Target, a bacterial RidA family protein: MAGQIAEDTTQDIRGQTREVLGHIDRLLAEANSDKAHLLSVQIYISDLANFEGMNAEWDAWVAPGNTPPRATVEAKLADPALLVEIVVVAAQRS

Starting minibinder, 91 residues: HSEEVEESFDEVPDAVVIGFTNPRFAEAFRRAVEEKAREAAEKGRAGITIEEYLRAAEEAFRESGAEEFEVTFYFRHDGERRRKIYRFRSQ

Co-folded model of the target and the binder:
């Protein structure tokens, strides 16, 4: 499976997005980075009807004053239960 | 034996982290990645592969005049979290 996805796919779009963003926070920290150093974000959602729910969680998560370039597209994900997948490019801190 | 094709080249990473970068490299890389990601999405793919990221990085490296860069890919293989680090330097 490509990108960060939710492990608990019984959640709705907001739950899955929140879980995925949490995975990204942990991964960036392991890589000596953080969400303030994002360079690019690609978001894949399985149904555009979920855009508003995904975006609500994104807006709550993004670093204040540091909104990275972001593109969102509809795409078929590997499992029908997956609602969102996020891939990030970041720079290391310093 | 110089098998330079990595088994992970076909993997799509979860995250890509670059180090030793300068602003020109970072911008060139971002644009190259964005273009490749758009092309992949038009073909129905969710994400681009490590090989595609490396080609974007090589293009950005040449265009930016950077002296070096490091890129780390994070991905999953058989449920296991993996990472690969690539380093490039000007001759």
């Amino acid at each position: 499976m490509a990108g960060q996805i939710a492990e608990d796919t019984t959640q709705d779009i907001r739950g899955q997005t929140r879980e995925v963003l949490g995975h990204i926070d942990r991964l960036l920290a392991e890589a000596n980075s953080d969400k303030a150093h994002l360079l690019s974000v690609q978001i894949y959602i399985s149904d555009l009807a979920n855009f508003e729910g995904m975006n609500a969680e994104w807006d709550a998560w993004v670093a204040p004053g540091n909104t990275p370039p972001r593109a969102t597209v509809e795409a078929k994900l590997a499992d029908p239960a997956l609602l969102v997948e996020i891939v990030v490019v970041a720079a290391q801190r310093s | 034996h110089s098998e330079e094709v990595e088994e992970s080249f076909d993997e799509v990473p979860d995250a890509v982290v670059i180090g030793f970068t300068n602003p020109r490299f970072a911008e060139a890389f971002r644009r190259a990645v964005e273009e490749k990601a758009r092309e992949a999405a038009e073909k129905g793919r969710a994400g681009i592969t490590i090989e595609e990221y490396l080609r974007a990085a090589e293009e950005a490296f040449r265009e930016s005049g950077a002296e070096e860069f490091e890129v780390t890919f994070y991905f999953r293989h058989d449920g296991e979290r993996r990472r690969k680090i690539y380093r490039f330097r000007s001759q």

The site centers on a target strand running from Glu85 to Ala91. Around it lie a helix bearing Leu27, Glu30 and Ala31, the strand residues Leu39, Ser40 and Tyr44, a loop from Ala75 to Leu77, and both ends of the chain. The binder's first strand pairs with the backbone of target Val88, Ala90 and Gln92. Every structure and outcome here is a computed prediction, untested by experiment.

## Design 1: Ile18→Trp

Binder Ile18, in the pairing strand, rests against target Leu39 and Ala91. With tryptophan there, the design scores far below the starting sequence, which remains the working design. The model finds no reliable placement for the binder, perhaps because the indole is too bulky to fit between the paired chains.

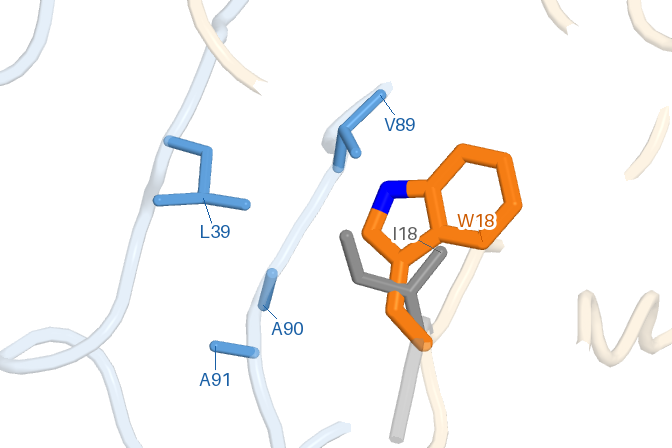
Ile18→Trp near target Leu39, Ala90 and Ala91, with the old side chain gray, the new one orange and target residues blue. Only one of the repeated predictions is pictured each time, with dashes for its possible hydrogen bonds; only those that persist from model to model count as bonds in the text.

## Design 2: Ala46→Arg

Binder Ala46 sits in a loop touching target Tyr44. The arginine version scores far above the working design and replaces it. Arg46 keeps Tyr44 and reaches further on the target, lying against Leu77, hydrogen bonding to the Lys76 backbone and forming a salt bridge with Glu85. Its long stem and charged tip seem well matched to this mixed nonpolar and polar patch.

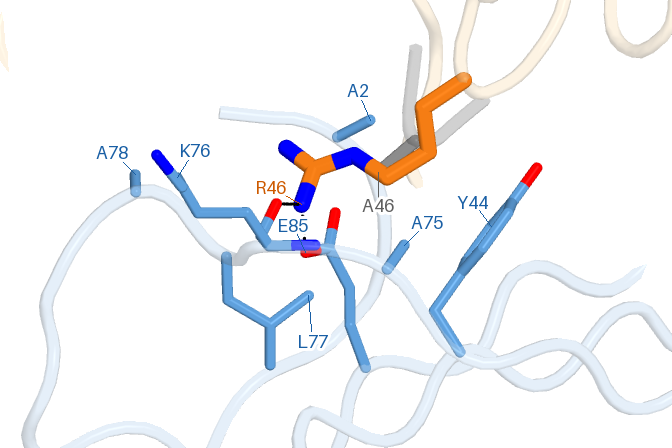
Ala46→Arg among target Tyr44, Lys76, Leu77 and Glu85.

## Design 3: Ile18→Tyr

Tyrosine now replaces the binder isoleucine that meets target Leu39 and Ala91. The result scores far below the working design. Tyr18 keeps those neighbors and the backbone bonds, and adds target Ala90, so the contacts do not explain the drop. Together with tryptophan, it suggests that large rings fit poorly here.

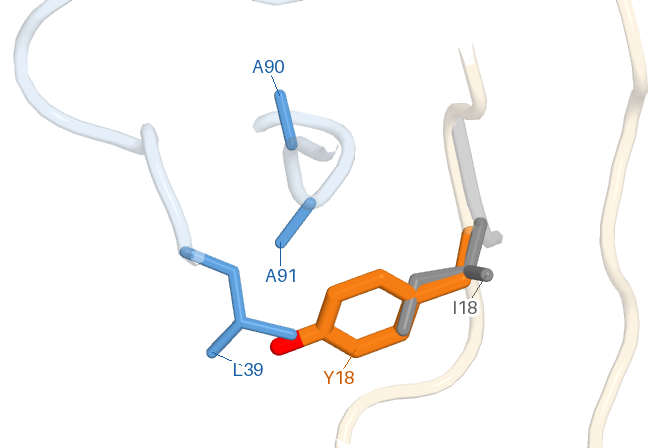
Ile18→Tyr beside target Leu39, Ala90 and Ala91.

## Design 4: Asp14→Val, Ile18→Trp

Binder Asp14 lies against target Gly3 and Gln4, and Ile18 against Leu39 and Ala91. Mutating both gives a design that scores far below the working one, with no dependable pose. Trp18 alone had the same effect earlier, so little can be learned about Val14.

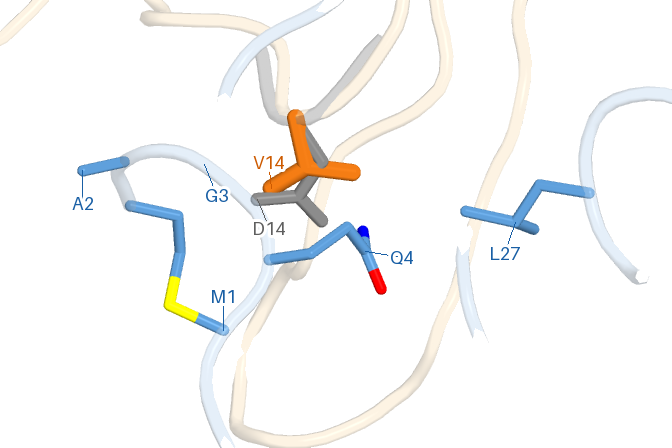
Asp14→Val near target Gly3, Gln4 and Leu27.

## Design 5: Phe20→Val, Arg46→Leu

Binder Phe20 has no lasting target contact, while Arg46 engages target Tyr44, Lys76, Leu77 and Glu85. This pair scores below the working design. Leu46 touches target Tyr44, Ala75 and Leu77 but can form neither the side-chain hydrogen bond nor the salt bridge. That is a plausible cost, though Val20, still out of contact, may contribute.

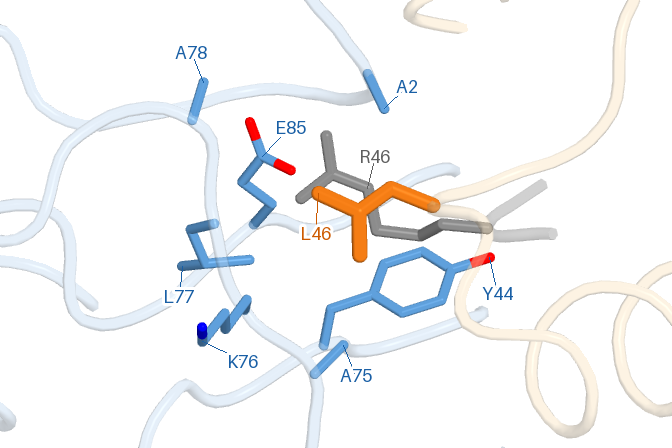
Arg46→Leu among target Tyr44, Ala75, Leu77 and Glu85.

## Design 6: Phe20→Pro, Ala37→Arg

Neither binder Phe20, in a loop, nor Ala37, in the first helix, holds a steady contact with the target. The design scores above the working one, and both mutations are carried forward. Arg37 hydrogen bonds to target Ser40, Pro20 grazes Gln92, and binder Arg46 gains a backbone bond to target Tyr44. The added bonds or a stiffer loop could each be responsible.

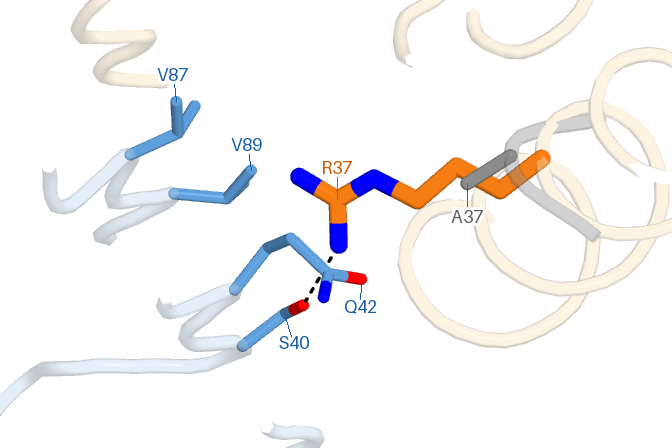
Ala37→Arg near target Ser40, Gln42 and Val89.

## Design 7: Arg30→Tyr, Tyr74→Leu, Gly79→Tyr

Binder Arg30 now leans on target Leu39, Tyr74 covers target Leu27 and Ala31, and Gly79 makes no stable contact. The combination scores far below the working design. Tyr30 shifts to target Ser40 and Pro69, Leu74 keeps the same helix partners, and Tyr79 stays clear. Binder Arg46 loses its hydrogen bonds to target Tyr44 and Lys76, hinting that the binder sits differently.

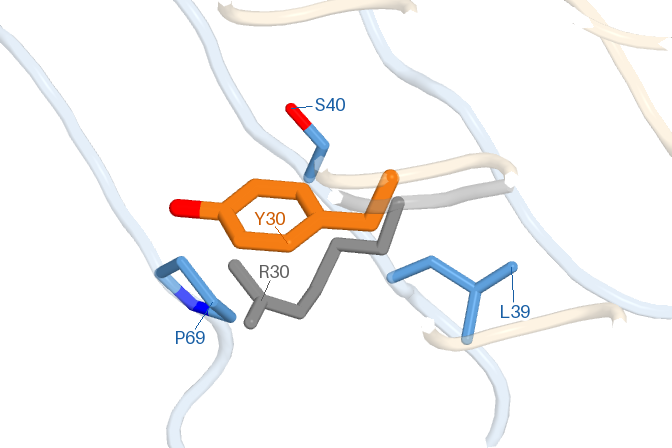
Arg30→Tyr beside target Leu39, Ser40 and Pro69.

## Design 8: Val17→Trp, Arg30→Thr, Arg46→Tyr

Binder Val17 touches target Ala31, Arg30 touches Leu39, and Arg46 bridges to Glu85. Replacing all three scores far below the working design and leaves the pose uncertain. Crowding along the strand and loss of the salt bridge are both possible causes, but cannot be separated.

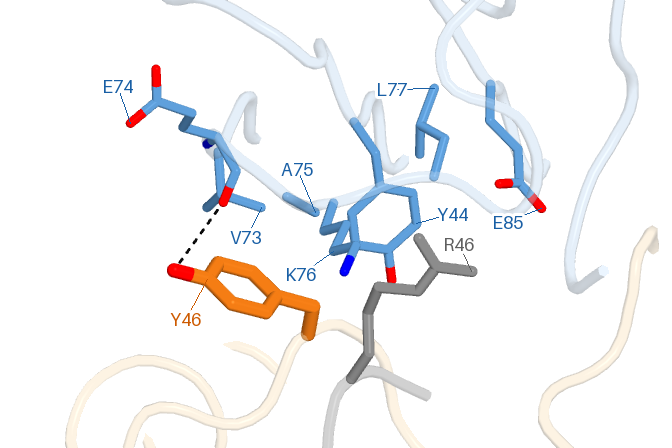
Arg46→Tyr near target Tyr44, Lys76 and Glu85.

## Design 9: Val17→Ala, Arg46→Gln

These mutations shorten binder Val17, next to target Ala31, and neutralize Arg46, the partner of target Glu85. The design scores far below the working one. Ala17 only brushes the target, while Gln46 meets target Tyr44 and Ala75 without bonding to Lys76 or Glu85. Thinner packing and lost polar contacts may both matter.

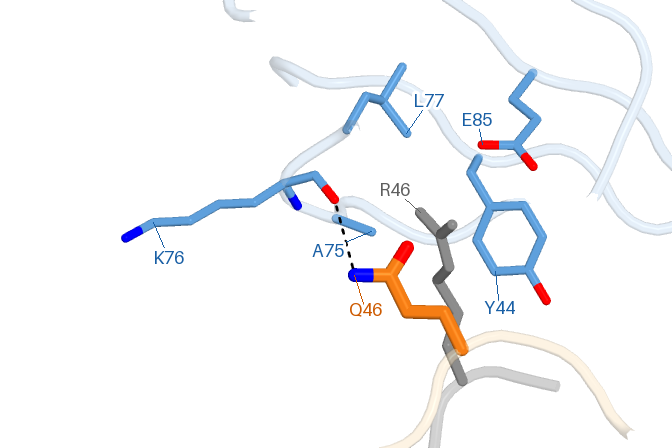
Arg46→Gln beside target Tyr44, Ala75 and Glu85.

## Design 10: Gly19→Ala, Arg76→Pro, Arg81→Tyr

All three binder residues make glancing contacts with the target: Gly19 with Gln92, Arg76 with Gly3, and Arg81 with Leu27 and Glu30. Their replacement scores far below the working design. Ala19 settles against target Gln92 and Tyr81 against Gln4, but Pro76 loses touch and binder Arg46 lets go of target Lys76. Proline lacks a backbone NH and may disrupt the binder's second strand.

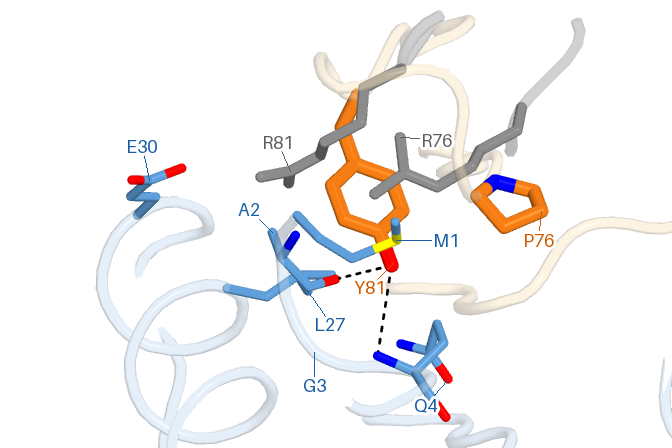
Arg81→Tyr and Arg76→Pro near target Gly3, Gln4, Leu27 and Glu30.

## Design 11: Arg30→His, Glu70→Val, Tyr74→Phe

Binder Arg30 contacts target Leu39, Glu70 skims Gln92, and Tyr74 lies over Leu27 and Ala31. This variant scores below the working design. Phe74 still covers the target helix, including Glu30, but His30 and Val70 make no steady contact. Binder Arg37 and Arg46 also lose their bonds to target Ser40 and Lys76, so the cost may be spread across the interface.

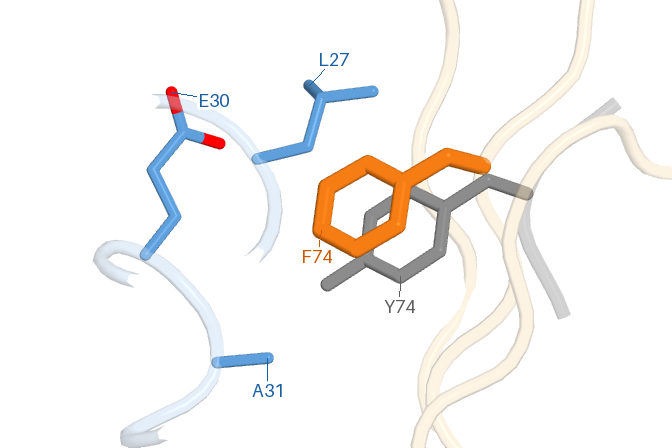
Tyr74→Phe against target Leu27, Glu30 and Ala31.

## Design 12: Val17→Thr, Phe29→Lys, Arg76→Lys

Binder Val17 and Phe29 make nonpolar contacts with target Ala31 and Val89, respectively, while Arg76 lightly touches Gly3. The new design scores far below the working one, and its placement is unreliable. Burying a hydroxyl or a charge against nonpolar surface is usually costly, which could explain the result.

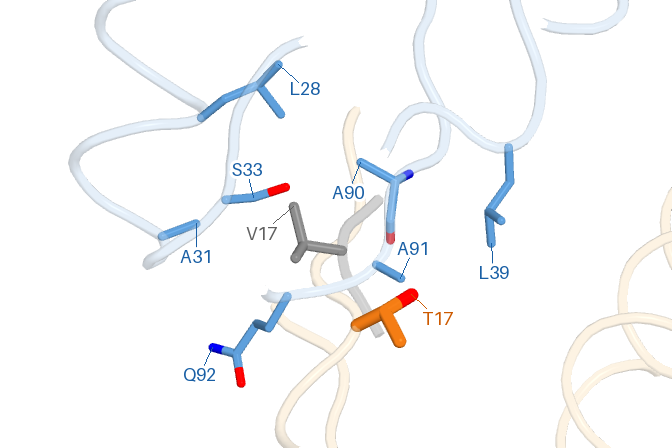
Val17→Thr, laid onto the earlier design's pose, near target Ala31, Ala90 and Gln92.

## Design 13: Asp14→Ile, Arg30→Trp

Binder Asp14 hydrogen bonds to target Gly3 and Gln4 and pairs with the Val88 backbone, while Arg30 rests on Leu39. With both made hydrophobic, the design scores far below the working one. Ile14 reaches target Leu27 but gives up all those bonds, and Trp30 moves to target Ser40 and Gln42. The new packing may be a poor trade for the bonds lost.

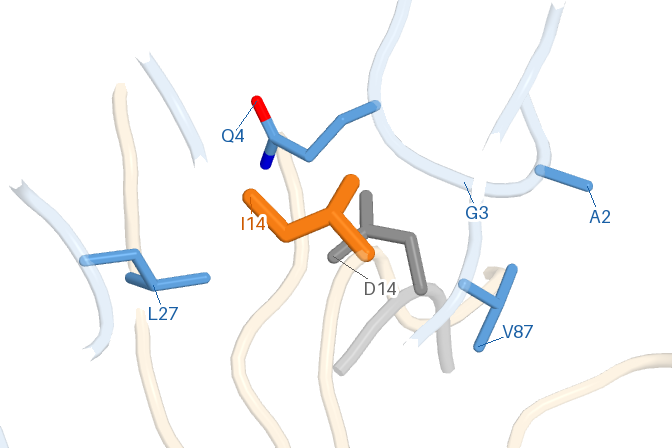
Asp14→Ile beside target Gly3, Gln4 and Leu27.

## Design 14: Asp14→Ala, Val16→Ala

Alanine replaces binder Asp14, bonded to target Gly3 and Gln4, and Val16, which sits against target Val89. This scores far below the working design. Strand pairing survives and even extends to target Ala2, but the Gly3 and Gln4 bonds and the Val89 contact disappear. Backbone pairing seems to need support from side chains.

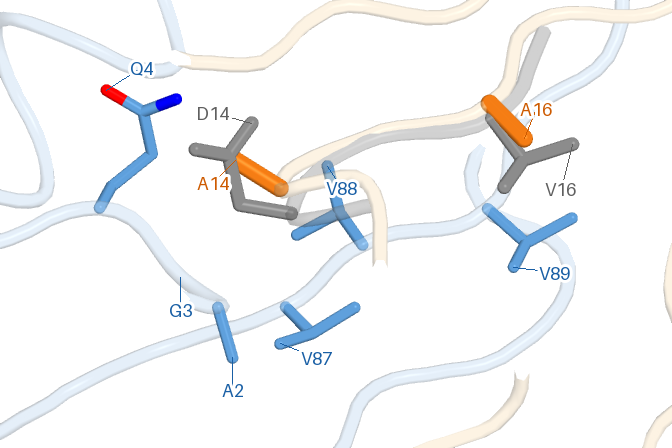
Asp14→Ala and Val16→Ala along target Gly3, Gln4, Val88 and Val89.

## Design 15: Val16→Met, Gly47→Ile, Glu70→Tyr

Binder Val16 contacts target Val89, while Gly47 and Glu70 just reach Tyr44 and Gln92, respectively. The larger side chains give a design that scores far below the working one. Met16 retains its contacts, Ile47 presses against target Tyr44, and Tyr70 has no steady partner. Binder Ile18 gains target Val89, but contacts with target Gly3 and Leu39 are lost, as is Arg46's backbone bond to Tyr44. Replacing the flexible glycine may strain that loop.

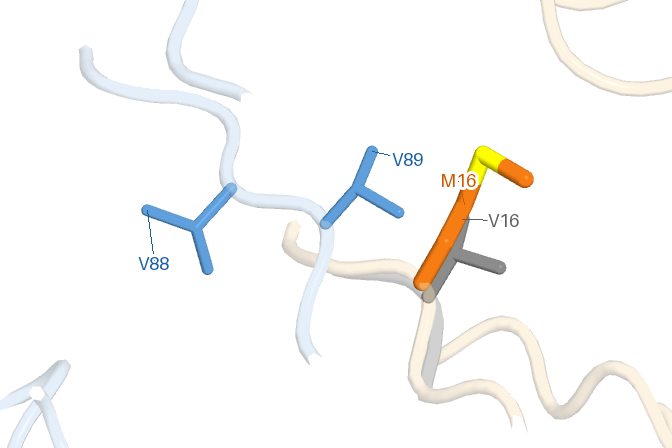
Val16→Met beside target Val88 and Val89.

## Design 16: Pro13→Ile, Arg46→Tyr, Arg76→Phe

Binder Pro13 and Arg76 graze target Val87 and Gly3, respectively, and Arg46 bonds to target Tyr44, Lys76 and Glu85. The trio scores far below the working design. Ile13 meets Val87 more fully, and Phe76 remains peripheral. Tyr46 keeps the Tyr44 bond and touches target Val73 and Ala75, but loses Lys76 and Glu85, again suggesting that nonpolar contact cannot replace arginine's tip.

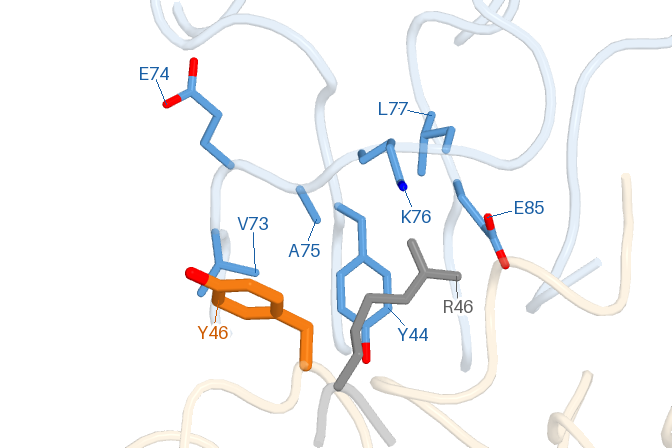
Arg46→Tyr among target Tyr44, Val73, Ala75 and Glu85.

## Design 17: Asp14→Ser, Ala15→Val, Glu80→Arg

Binder Asp14 bonds to target Gly3, Gln4 and Val88, Ala15 touches Leu27, and Glu80 has no regular contact. The design scores above the working one and takes its place. Ser14 loses the Gly3 bond but keeps those to Gln4 and Val88, Val15 adds target Val88 to its Leu27 contact, and Arg80 stays off the interface. Fuller packing beside a preserved polar contact is a likely reason, though no mutation is isolated.

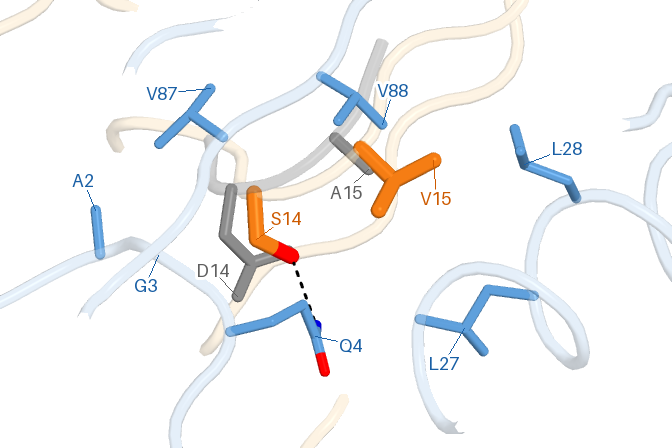
Asp14→Ser and Ala15→Val near target Gln4, Leu27 and Val88.

## Design 18: Tyr53→Asn

Binder Tyr53, in the second helix, lies against target Val89. With asparagine, the design scores below the working one. Asn53 makes no steady contact, binder Arg46 loses its salt bridge, and binder Tyr74 loses hydrogen bonds to target Leu27 and Glu30. New contacts appear with target Met1, Ala31 and Pro69, suggesting that the ring helps hold the binder's orientation.

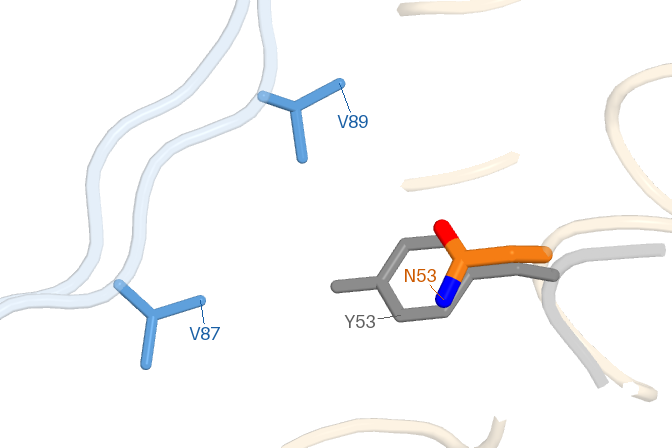
Tyr53→Asn near target Val87 and Val89.

## What this target wants

Design 17 is the best overall, scoring far above the start with a confidently predicted interface. It carries Asp14→Ser, Ala15→Val, Phe20→Pro, Ala37→Arg, Ala46→Arg and Glu80→Arg.

Final sequence: HSEEVEESFDEVPSVVVIGPTNPRFAEAFRRAVEEKRREAAEKGRRGITIEEYLRAAEEAFRESGAEEFEVTFYFRHDGRRRRKIYRFRSQ

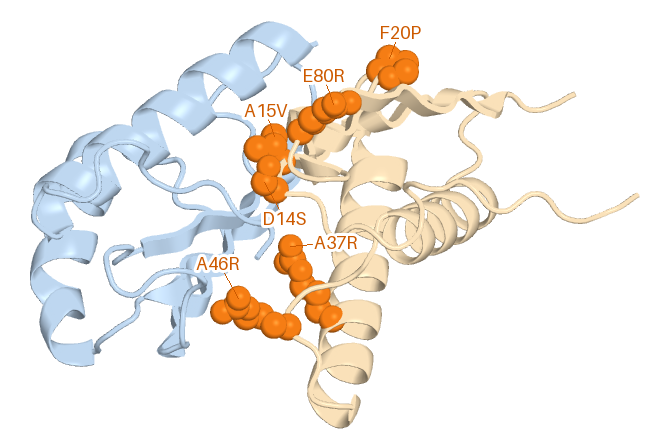
The final complex, with the target pale blue, the binder pale orange and side chains that differ from the start as orange spheres.

The predictions favor a binder strand paired with target Val88, Ala90 and Gln92. It carries a small polar residue at 14 to bond with target Gln4, then compact, branched nonpolar side chains at 15 to 18. Binder Phe29 and Tyr53 provide aromatic cover for target Val89, and Tyr74 lies on the target helix, bonding to Leu27 and Glu30.

At the edges, the predictions favor long polar side chains. The clearest case is binder Arg46, reaching target Glu85 and the Lys76 backbone. Binder Arg37, bonded to target Ser40, has less direct support.

They disfavor large rings at binder position 18 and a small polar residue at 53. Designs that remove Arg46, replace Val16 or Val17, or make position 14 nonpolar also score lower, although each of those carries other mutations too.